# A nanobody against the SEC13 homolog

Target, Protein SEC13 homolog: IGCNAVSWGPVMAPMGGGTPQGPCGQKPIRRFVSGGCDNLVKIWREKDGQWVEEQKLEAHSDWVRDVAWAPSIGLPISTIASCAQDGRVYVWRCEDPSGSSWVAKLLHKFGDVVWHVSWSITGSILAVSGGDNRVTLWQESQQGQWVCVSDVDKSPDGSDDQP

Starting nanobody, numbered sequentially along the chain: QVKLQESGGGLVQPGGSLRLSCASSVPVFSIDSMGWYRQAPGKQRELVAGINSGGNTNYADSVKGRFTISRDDAKNTVFLQMNSLTTEDTAVYYCNADTTRGTTLMEYWGQGTQVTVSS

Backbone model:
Amino acid sequence: IGCNAVSWGPVMAPMGGGTPQGPCGQKPIRRFVSGGCDNLVKIWREKDGQWVEEQKLEAHSDWVRDVAWAPSIGLPISTIASCAQDGRVYVWRCEDPSGSSWVAKLLHKFGDVVWHVSWSITGSILAVSGGDNRVTLWQESQQGQWVCVSDVDKSPDGSDDQP
Amino acid sequence: QVKLQESGGGLVQPGGSLRLSCASSVPVFSIDSMGWYRQAPGKQRELVAGINSGGNTNYADSVKGRFTISRDDAKNTVFLQMNSLTTEDTAVYYCNADTTRGTTLMEYWGQGTQVTVSS
Repeated sequence: IGCNAVSWGPVMAPMGGGTPQGPCGQKPIRRFVSGGCDNLVKIWREKDGQWVEEQKLEAHSDWVRDVAWAPSIGLPISTIASCAQDGRVYVWRCEDPSGSSWVAKLLHKFGDVVWHVSWSITGSILAVSGGDNRVTLWQESQQGQWVCVSDVDKSPDGSDDQP
Repeated sequence: QVKLQESGGGLVQPGGSLRLSCASSVPVFSIDSMGWYRQAPGKQRELVAGINSGGNTNYADSVKGRFTISRDDAKNTVFLQMNSLTTEDTAVYYCNADTTRGTTLMEYWGQGTQVTVSS
């Protein structure tokens, strides 16, 4: 089974947050995400020197081509983007500090394979590129709706109108 | 669950226009993506047009410039305006709604409405 992409999550403080006392309470939590030809986005966590699969995220219906974990802004919110052969881009969120309660949001259905996703340095904008030779930039509205805020793919001579 | 009801199909001459409607049992604003697919006899179902919850649209190359998808949140309805129809557009048109529950995609489909373009 092929793995097409991996992305590191930010290092997180252990549960119990503000006062991690004692020897066991100081170990940071490390995670990464993978995506591959089993159509799964998988979240992995380091436990006792080993990497274990913590979550399977199953919304894609074809090979996952890329995954990207958004940088942390200091809040205990985890955000992952994924894209696939199925032409879909999902944003996955976990607001649960334990890392166990993930929800998906379908960002957009593109007309062809989506090859790459990448977060801006602050995590506020997602860049998406695919087989239609277009790069689009996406931002979430205050109501949780994903809106294309820029189309970076250069129209050769105005044959395509920009949104 | 989400229930979808299509209307507006029928027989039209080449060059004519039709407007399809898809009424949703839930607010269309809350659905991640809605759209129209079509299936001609002997062919696979294909995406015609889609609109996400943020209002961004996508069109099949074969219909760009002729078809327009739009959304009316007050009526919980998605429309497909089809202009300059040709016999190649003859198909059953299906409304689709995609939303997520937890980590799973939930796909909903209408029963379809026939569009026939012939003189």

Every structure and every binding effect described here is a computed prediction, and none has been measured.

## CDR2 and CDR3 beside R88 and K109

Q: N58 sits in CDR2 of the binder, in light contact with the target's H108, K109, F110 and G111. What's the likely effect of N58R on predicted binding?

A: Likely a large loss in predicted binding, so the parent stays as it is. The model settles on no reliable placement for this design, so R58 has no new contacts to describe. A plausible reason is charge: R is long and positive, and it would arrive next to the target's K109, which is also positive.

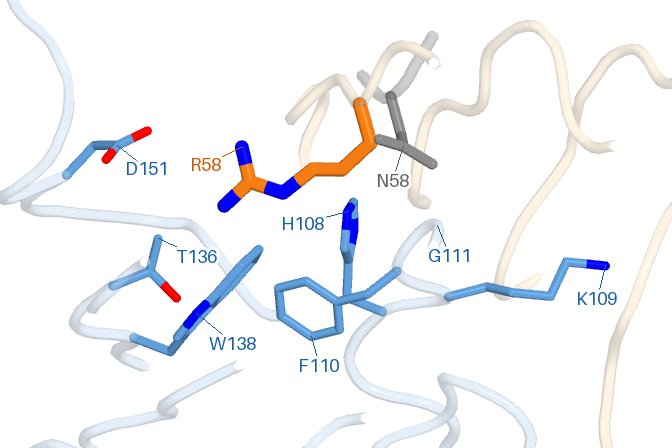
Close-up of N58R, with the old side chain in gray, the new one in orange and the target's H108, K109, F110 and G111 among the residues in blue. Here and below, any dashes link polar atoms that lie close in one sampled model; the text follows the consensus of the predictions, so the two can differ.

Q: L105, in CDR3, packs against the target's R88 and Y90. I was wondering whether you might tell me if L105F makes this a weaker predicted binder.

A: Yes, a much weaker one by prediction, and the parent is kept. The modelled complex is too uncertain to show what F105 would touch. F is bulkier than L, and this spot may not have room for it.

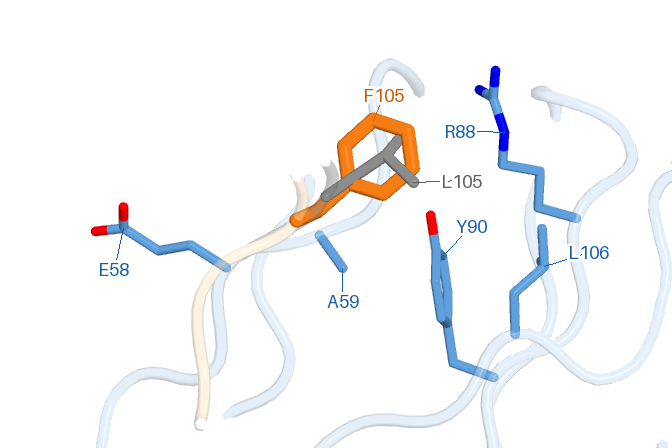
Close-up of L105F, with the target's A59, R88, Y90 and L106 among the residues drawn.

Q: D98, also in CDR3, forms salt bridges with the target's R88 and K109 and packs on K109. Classify the effect of D98T on predicted binding as increased, decreased or unchanged.

A: Decreased, and by a large margin in the prediction. The parent carries on without this mutation. No trustworthy pose emerges for T98. T is polar but uncharged, so it cannot form a salt bridge with either R88 or K109, which probably accounts for much of the loss.

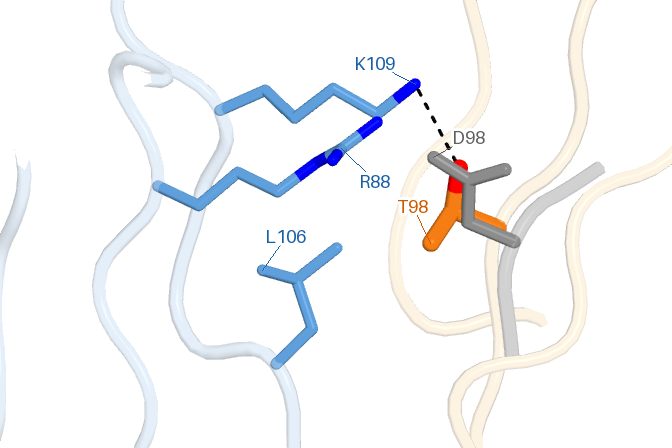
Close-up of D98T, with the target's R88, L106 and K109.

## CDR2 along L107, W138 and C148

Q: The side chain of N52, in CDR2, hydrogen-bonds to the target's backbone at L107 and W146. What's the likely effect of N52D?

A: Likely a loss in predicted binding, a plain one, so N52 stays in the parent. D52 gives up both backbone hydrogen bonds and makes one to H108 instead. N56, N58 and T103 each pick up a hydrogen bond, but D32 in CDR1 loses its salt bridge and packing with K105 and its hydrogen bond to the backbone of L106. D resembles N in size but carries a negative charge, and the new contacts seem not to repay the lost ones.

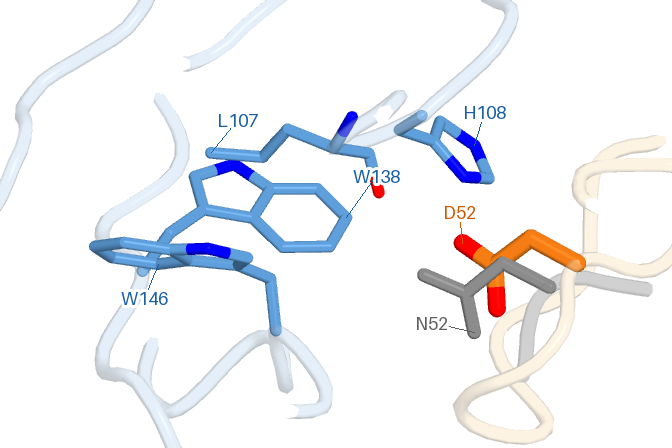
Close-up of N52D, with the target's L107, H108, W138 and W146.

Q: N56, in CDR2, packs on the target's W138, V147 and C148, and its side chain hydrogen-bonds to the backbone of C148. Does N56T make the design a weaker predicted binder?

A: Not weaker; stronger, in fact, by a plain margin in the prediction. This design becomes the parent. T56 keeps the hydrogen bond to C148 and the packing on W138 and C148, swaps V147 for H108, and is smaller and less polar than N. That may suit a surface where it can pack and hydrogen-bond at once.

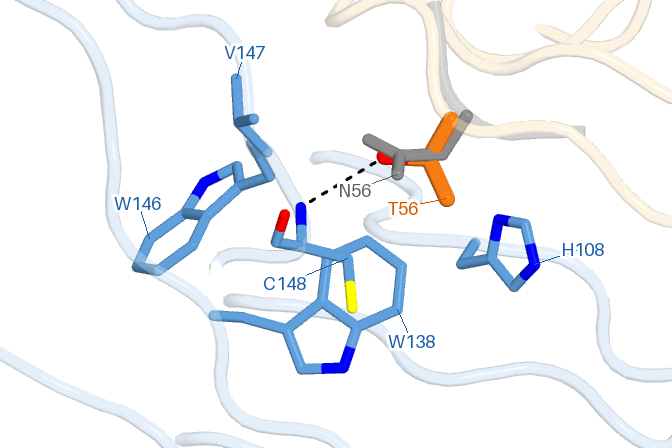
Close-up of N56T, with the target's H108, W138, W146, V147 and C148.

## CDR1 and CDR3 across L106, Y90 and A104

Q: S33, in CDR1, only grazes the target's L106 and K109. With T56 now in the parent, would you classify predicted binding after S33Y as increased, decreased or unchanged?

A: Unchanged, as far as the prediction can tell, so S33 remains in the parent. Y33 does reach further: it packs on L106, H108 and K109 and hydrogen-bonds to the backbone of K109. N58 also gains packing on H108, and T103 gains a backbone hydrogen bond with the target's E58, while L105 loses its packing on Y90. That loss may offset part of the gain, though the contacts alone don't settle it.

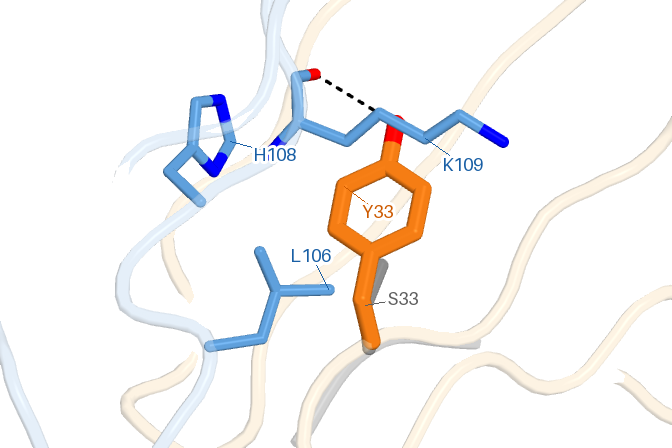
Close-up of S33Y, with the target's L106, H108 and K109.

Q: L105 packs on R88 and Y90 in this parent too. What's the likely effect of L105F now that T56 is in place?

A: Likely a large loss in predicted binding, as it was before N56T, and the parent is unchanged. Once more the model gives no dependable pose, so the contacts of F105 are unknown. The extra bulk of F remains a reasonable suspect.

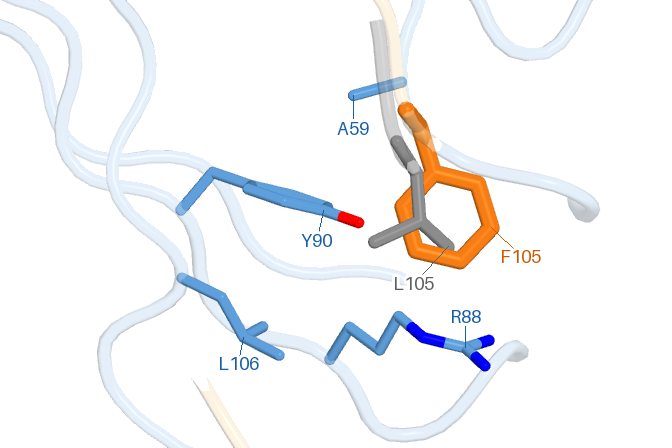
Close-up of L105F in the parent carrying T56, with the target's A59, R88, Y90 and L106.

Q: Take the same L105, with its packing on R88 and Y90, and make the mutation L105P. Is the result a weaker predicted binder?

A: Not weaker; the prediction makes it plainly stronger, and P105 joins T56 in the parent. P105 leaves R88 and Y90 and packs on the target's A59. The contacts don't explain the gain. P is smaller than F and stiffens the backbone, so a steadier CDR3 loop is one possibility.

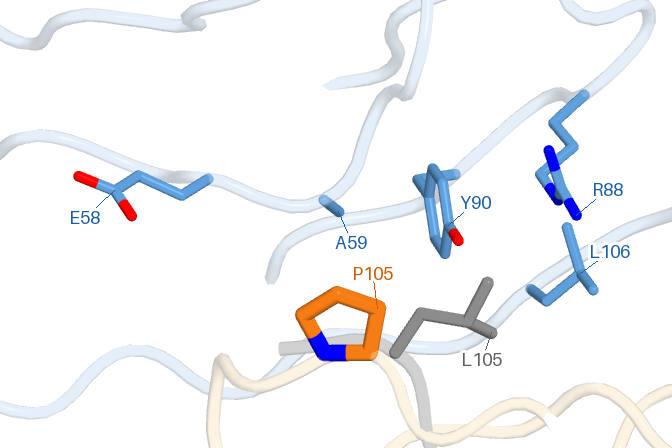
Close-up of L105P, with the target's E58, A59, R88, Y90 and L106.

Q: T100, in CDR3, packs on the target's Y90 and A104, and its side chain hydrogen-bonds to the backbone of A104. How would you classify the effect of T100R on predicted binding: increased, decreased or unchanged?

A: Decreased, with a large predicted drop, so T100 stays in the parent. R100 keeps the hydrogen bond to A104 but loses the packing and places its positive charge near K105. Elsewhere, S53 gains a backbone hydrogen bond to Q145 and P105 packs on Y90, yet G102 loses its backbone pairing with A104, and T103 loses its packing on W92 and W102. Repulsion between like charges, along with R's greater size, probably contributes.

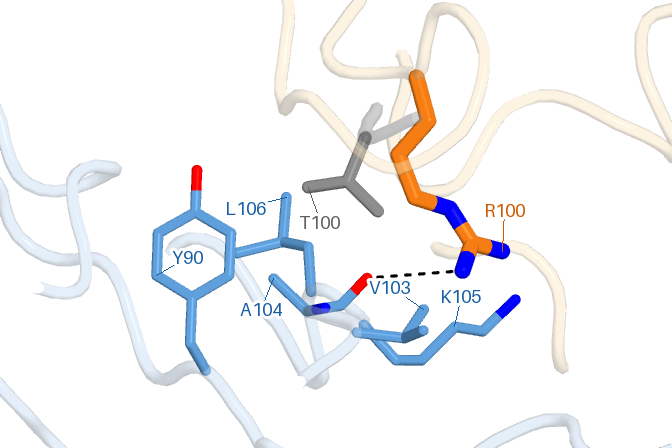
Close-up of T100R, with the target's Y90, V103, A104, K105 and L106.

## CDR1 facing K105, L106 and K109

Q: S33 has only slight contact with L106 and K109 in the parent that carries T56 and P105. What's the likely effect of S33W?

A: Likely a gain in predicted binding, a plain one, and W33 enters the parent. W33 packs on L106, H108 and K109, and N58 gains a hydrogen bond to H108. The large aromatic ring probably helps by covering surface that S leaves mostly untouched.

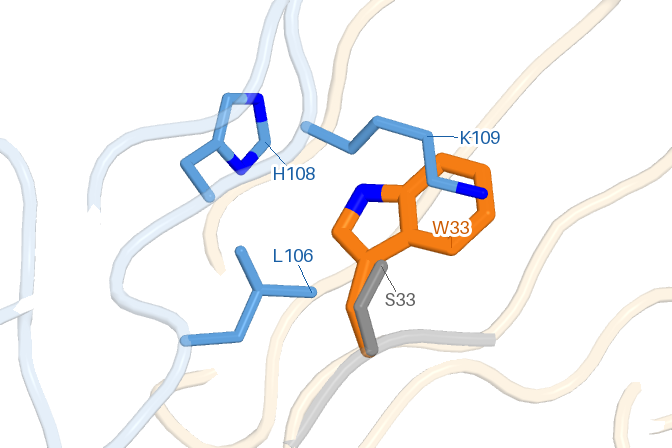
Close-up of S33W, with the target's L106, H108 and K109.

Q: D32, next to W33 in CDR1, forms a salt bridge with the target's K105, packs on K105 and L106, and hydrogen-bonds through its side chain to the backbone of L106. Does D32T make a weaker predicted binder?

A: Yes, far weaker in the prediction, so D32 is retained. T32 keeps only the packing on L106. W33 gains a hydrogen bond to the backbone of K109, while T103 loses its packing on W102. The missing negative charge opposite K105 is the likeliest reason.

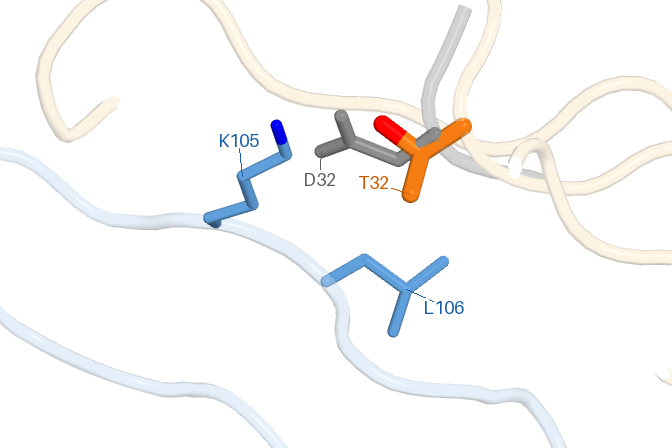
Close-up of D32T, with the target's K105 and L106.

Q: V28 lies in CDR1 but has no lasting contact with the target. Classify the effect of V28I on predicted binding as increased, decreased or unchanged.

A: Unchanged in the prediction, and the parent keeps V28. I28 makes no lasting contact either. Swapping one greasy side chain for a slightly larger one away from the target would be expected to matter little.

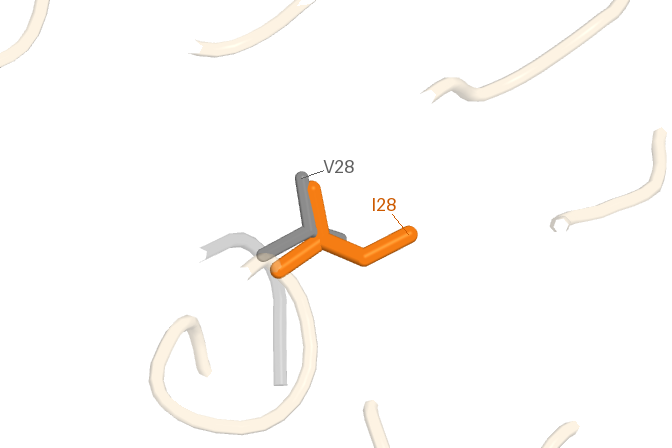
Close-up of V28I, where no target residue is close enough to be drawn.

## CDR3 and CDR1 around K109

Q: In the current parent, D98 bridges to R88 and K109 and packs on L106 and K109. What's the likely effect of D98F?

A: Likely a large loss in predicted binding, and the parent stands. The model offers no firm placement for F98. An aromatic ring cannot replace a negative charge between two positive target residues, which fits the size of the drop.

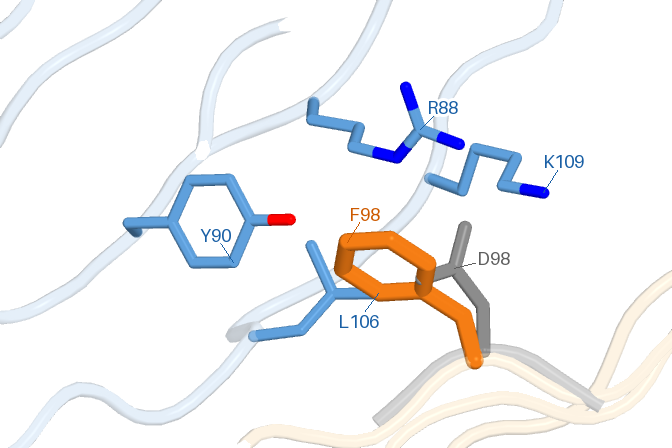
Close-up of D98F, the variant laid onto the earlier design's pose, with the target's R88, Y90, L106 and K109.

Q: If D98, with those same salt bridges and packing, becomes L instead, is D98L a weaker predicted binder?

A: Yes, much weaker by prediction, and D98 stays. Here too the pose is unreliable, so no contacts can be assigned to L98. L is close to D in length but has no charge, so the lost salt bridges are again the probable cause.

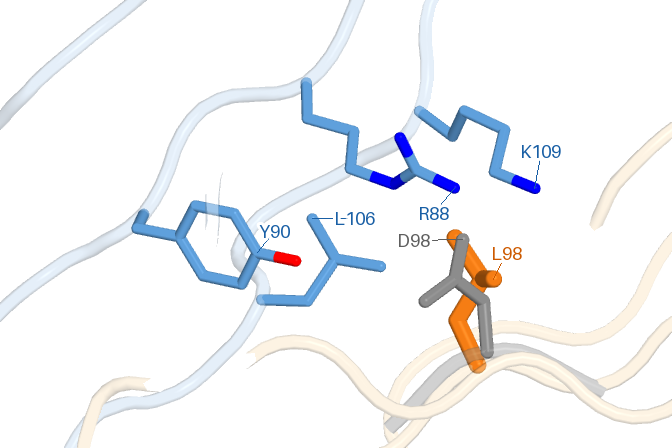
Close-up of D98L, the variant laid onto the earlier design's pose, with the target's R88, Y90, L106 and K109.

Q: W33 packs on L106, H108 and K109. Would W33T leave predicted binding increased, decreased or unchanged?

A: Decreased, by a plain predicted margin, so the parent keeps W33. T33 packs only on L106. N58 loses its hydrogen bond to H108, and E107 loses its salt bridge with K109. T is too small to cover what W covers, which probably explains part of the loss.

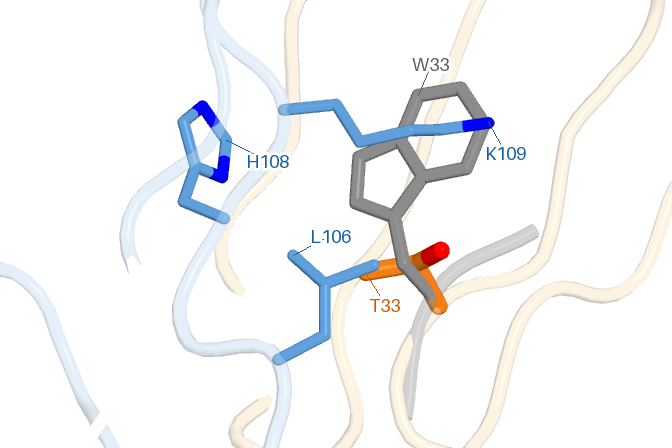
Close-up of W33T, with the target's L106, H108 and K109.

Q: N96, in CDR3, hydrogen-bonds to the target's K109. What's the likely effect of N96I?

A: Likely no real change in predicted binding, and N96 is left in the parent. I96 has no lasting contact with the target, and D98 loses its packing on K109. I cannot replace the hydrogen bond, so that bond may contribute little here; the contacts alone would have suggested a loss.

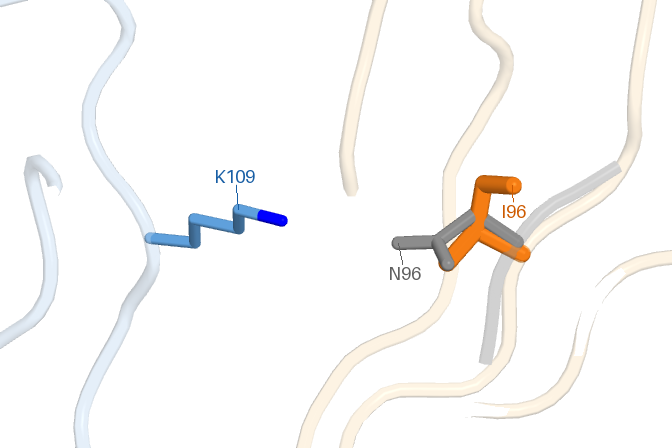
Close-up of N96I, with the target's K109.

## CDR2 over H108 and C148

Q: N58 now packs on H108, hydrogen-bonds to it, and also hydrogen-bonds through its side chain to the backbone of K109. Does N58S make a weaker predicted binder?

A: Not weaker, just equivalent in the prediction, so the parent does not change. S58 keeps the hydrogen bond to H108 but loses the packing and the bond to K109's backbone. S is small, polar and uncharged, and that may be enough at this position.

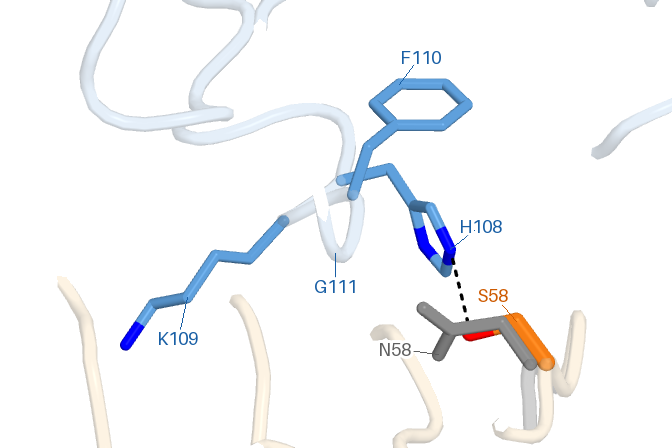
Close-up of N58S, with the target's H108, K109, F110 and G111.

Q: T56 packs on W138 and C148 and hydrogen-bonds through its side chain to the backbone of C148. Classify the effect of T56W on predicted binding: increased, decreased or unchanged?

A: Decreased, plainly, in the prediction, and T56 stays. W56 packs on H108, F110, T136, W138 and C148, and W33 gains a hydrogen bond to the backbone of K109. However, the bond from residue 56 to C148 is gone. Its loss may outweigh the broader packing.

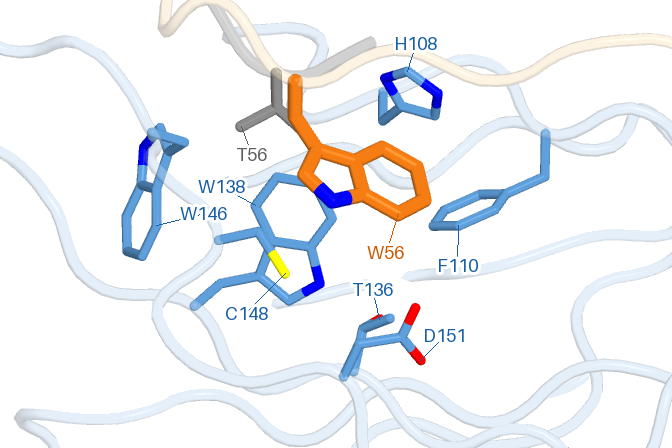
Close-up of T56W, with the target's H108, F110, T136, W138, W146 and C148 among the residues drawn.

## What this target wants from a binder

The best design overall carries N56T, L105P and S33W, and is predicted to bind far better than the starting nanobody: QVKLQESGGGLVQPGGSLRLSCASSVPVFSIDWMGWYRQAPGKQRELVAGINSGGTTNYADSVKGRFTISRDDAKNTVFLQMNSLTTEDTAVYYCNADTTRGTTPMEYWGQGTQVTVSS

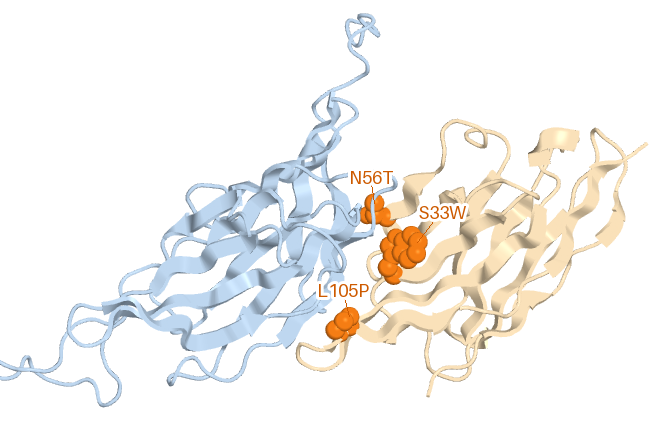
The whole final complex, with the target in pale blue, the binder in pale orange and the side chains that differ from the start as orange spheres.

Q: Which positions carry the interface, and what does each need?

A: The predictions favor negative charge where the target is positive. D98, facing R88 and K109, does not tolerate T, F or L, and D32, facing K105, does not tolerate T. E107 also bridges to R88 and K109 in the final model, but it was never varied.

At position 33 they favor a broad aromatic side chain over L106, H108 and K109. W gains where Y makes no real difference, though the two were tried in different parents, and going back from W to a small T costs binding.

In CDR2, position 56 favors a compact side chain that can both pack and hydrogen-bond to the backbone of C148: T does better than N or W. N52 is best left alone, as even the closely related D is predicted to weaken binding. Position 58 accepts N or S.

In CDR3, position 105 favors P over L, for reasons the contacts don't show, and T100 is preferred to R beside A104.

Q: What should a designer avoid?

A: The predictions speak against adding positive charge near K105 or K109, as N58R and T100R suggest, and against F at position 105. They also warn against counting contacts as gains in themselves: T56W touches more of the target and is predicted to bind less well, while N96I loses a hydrogen bond at no clear cost. V28, away from the target, offers little leverage on the evidence of V28I.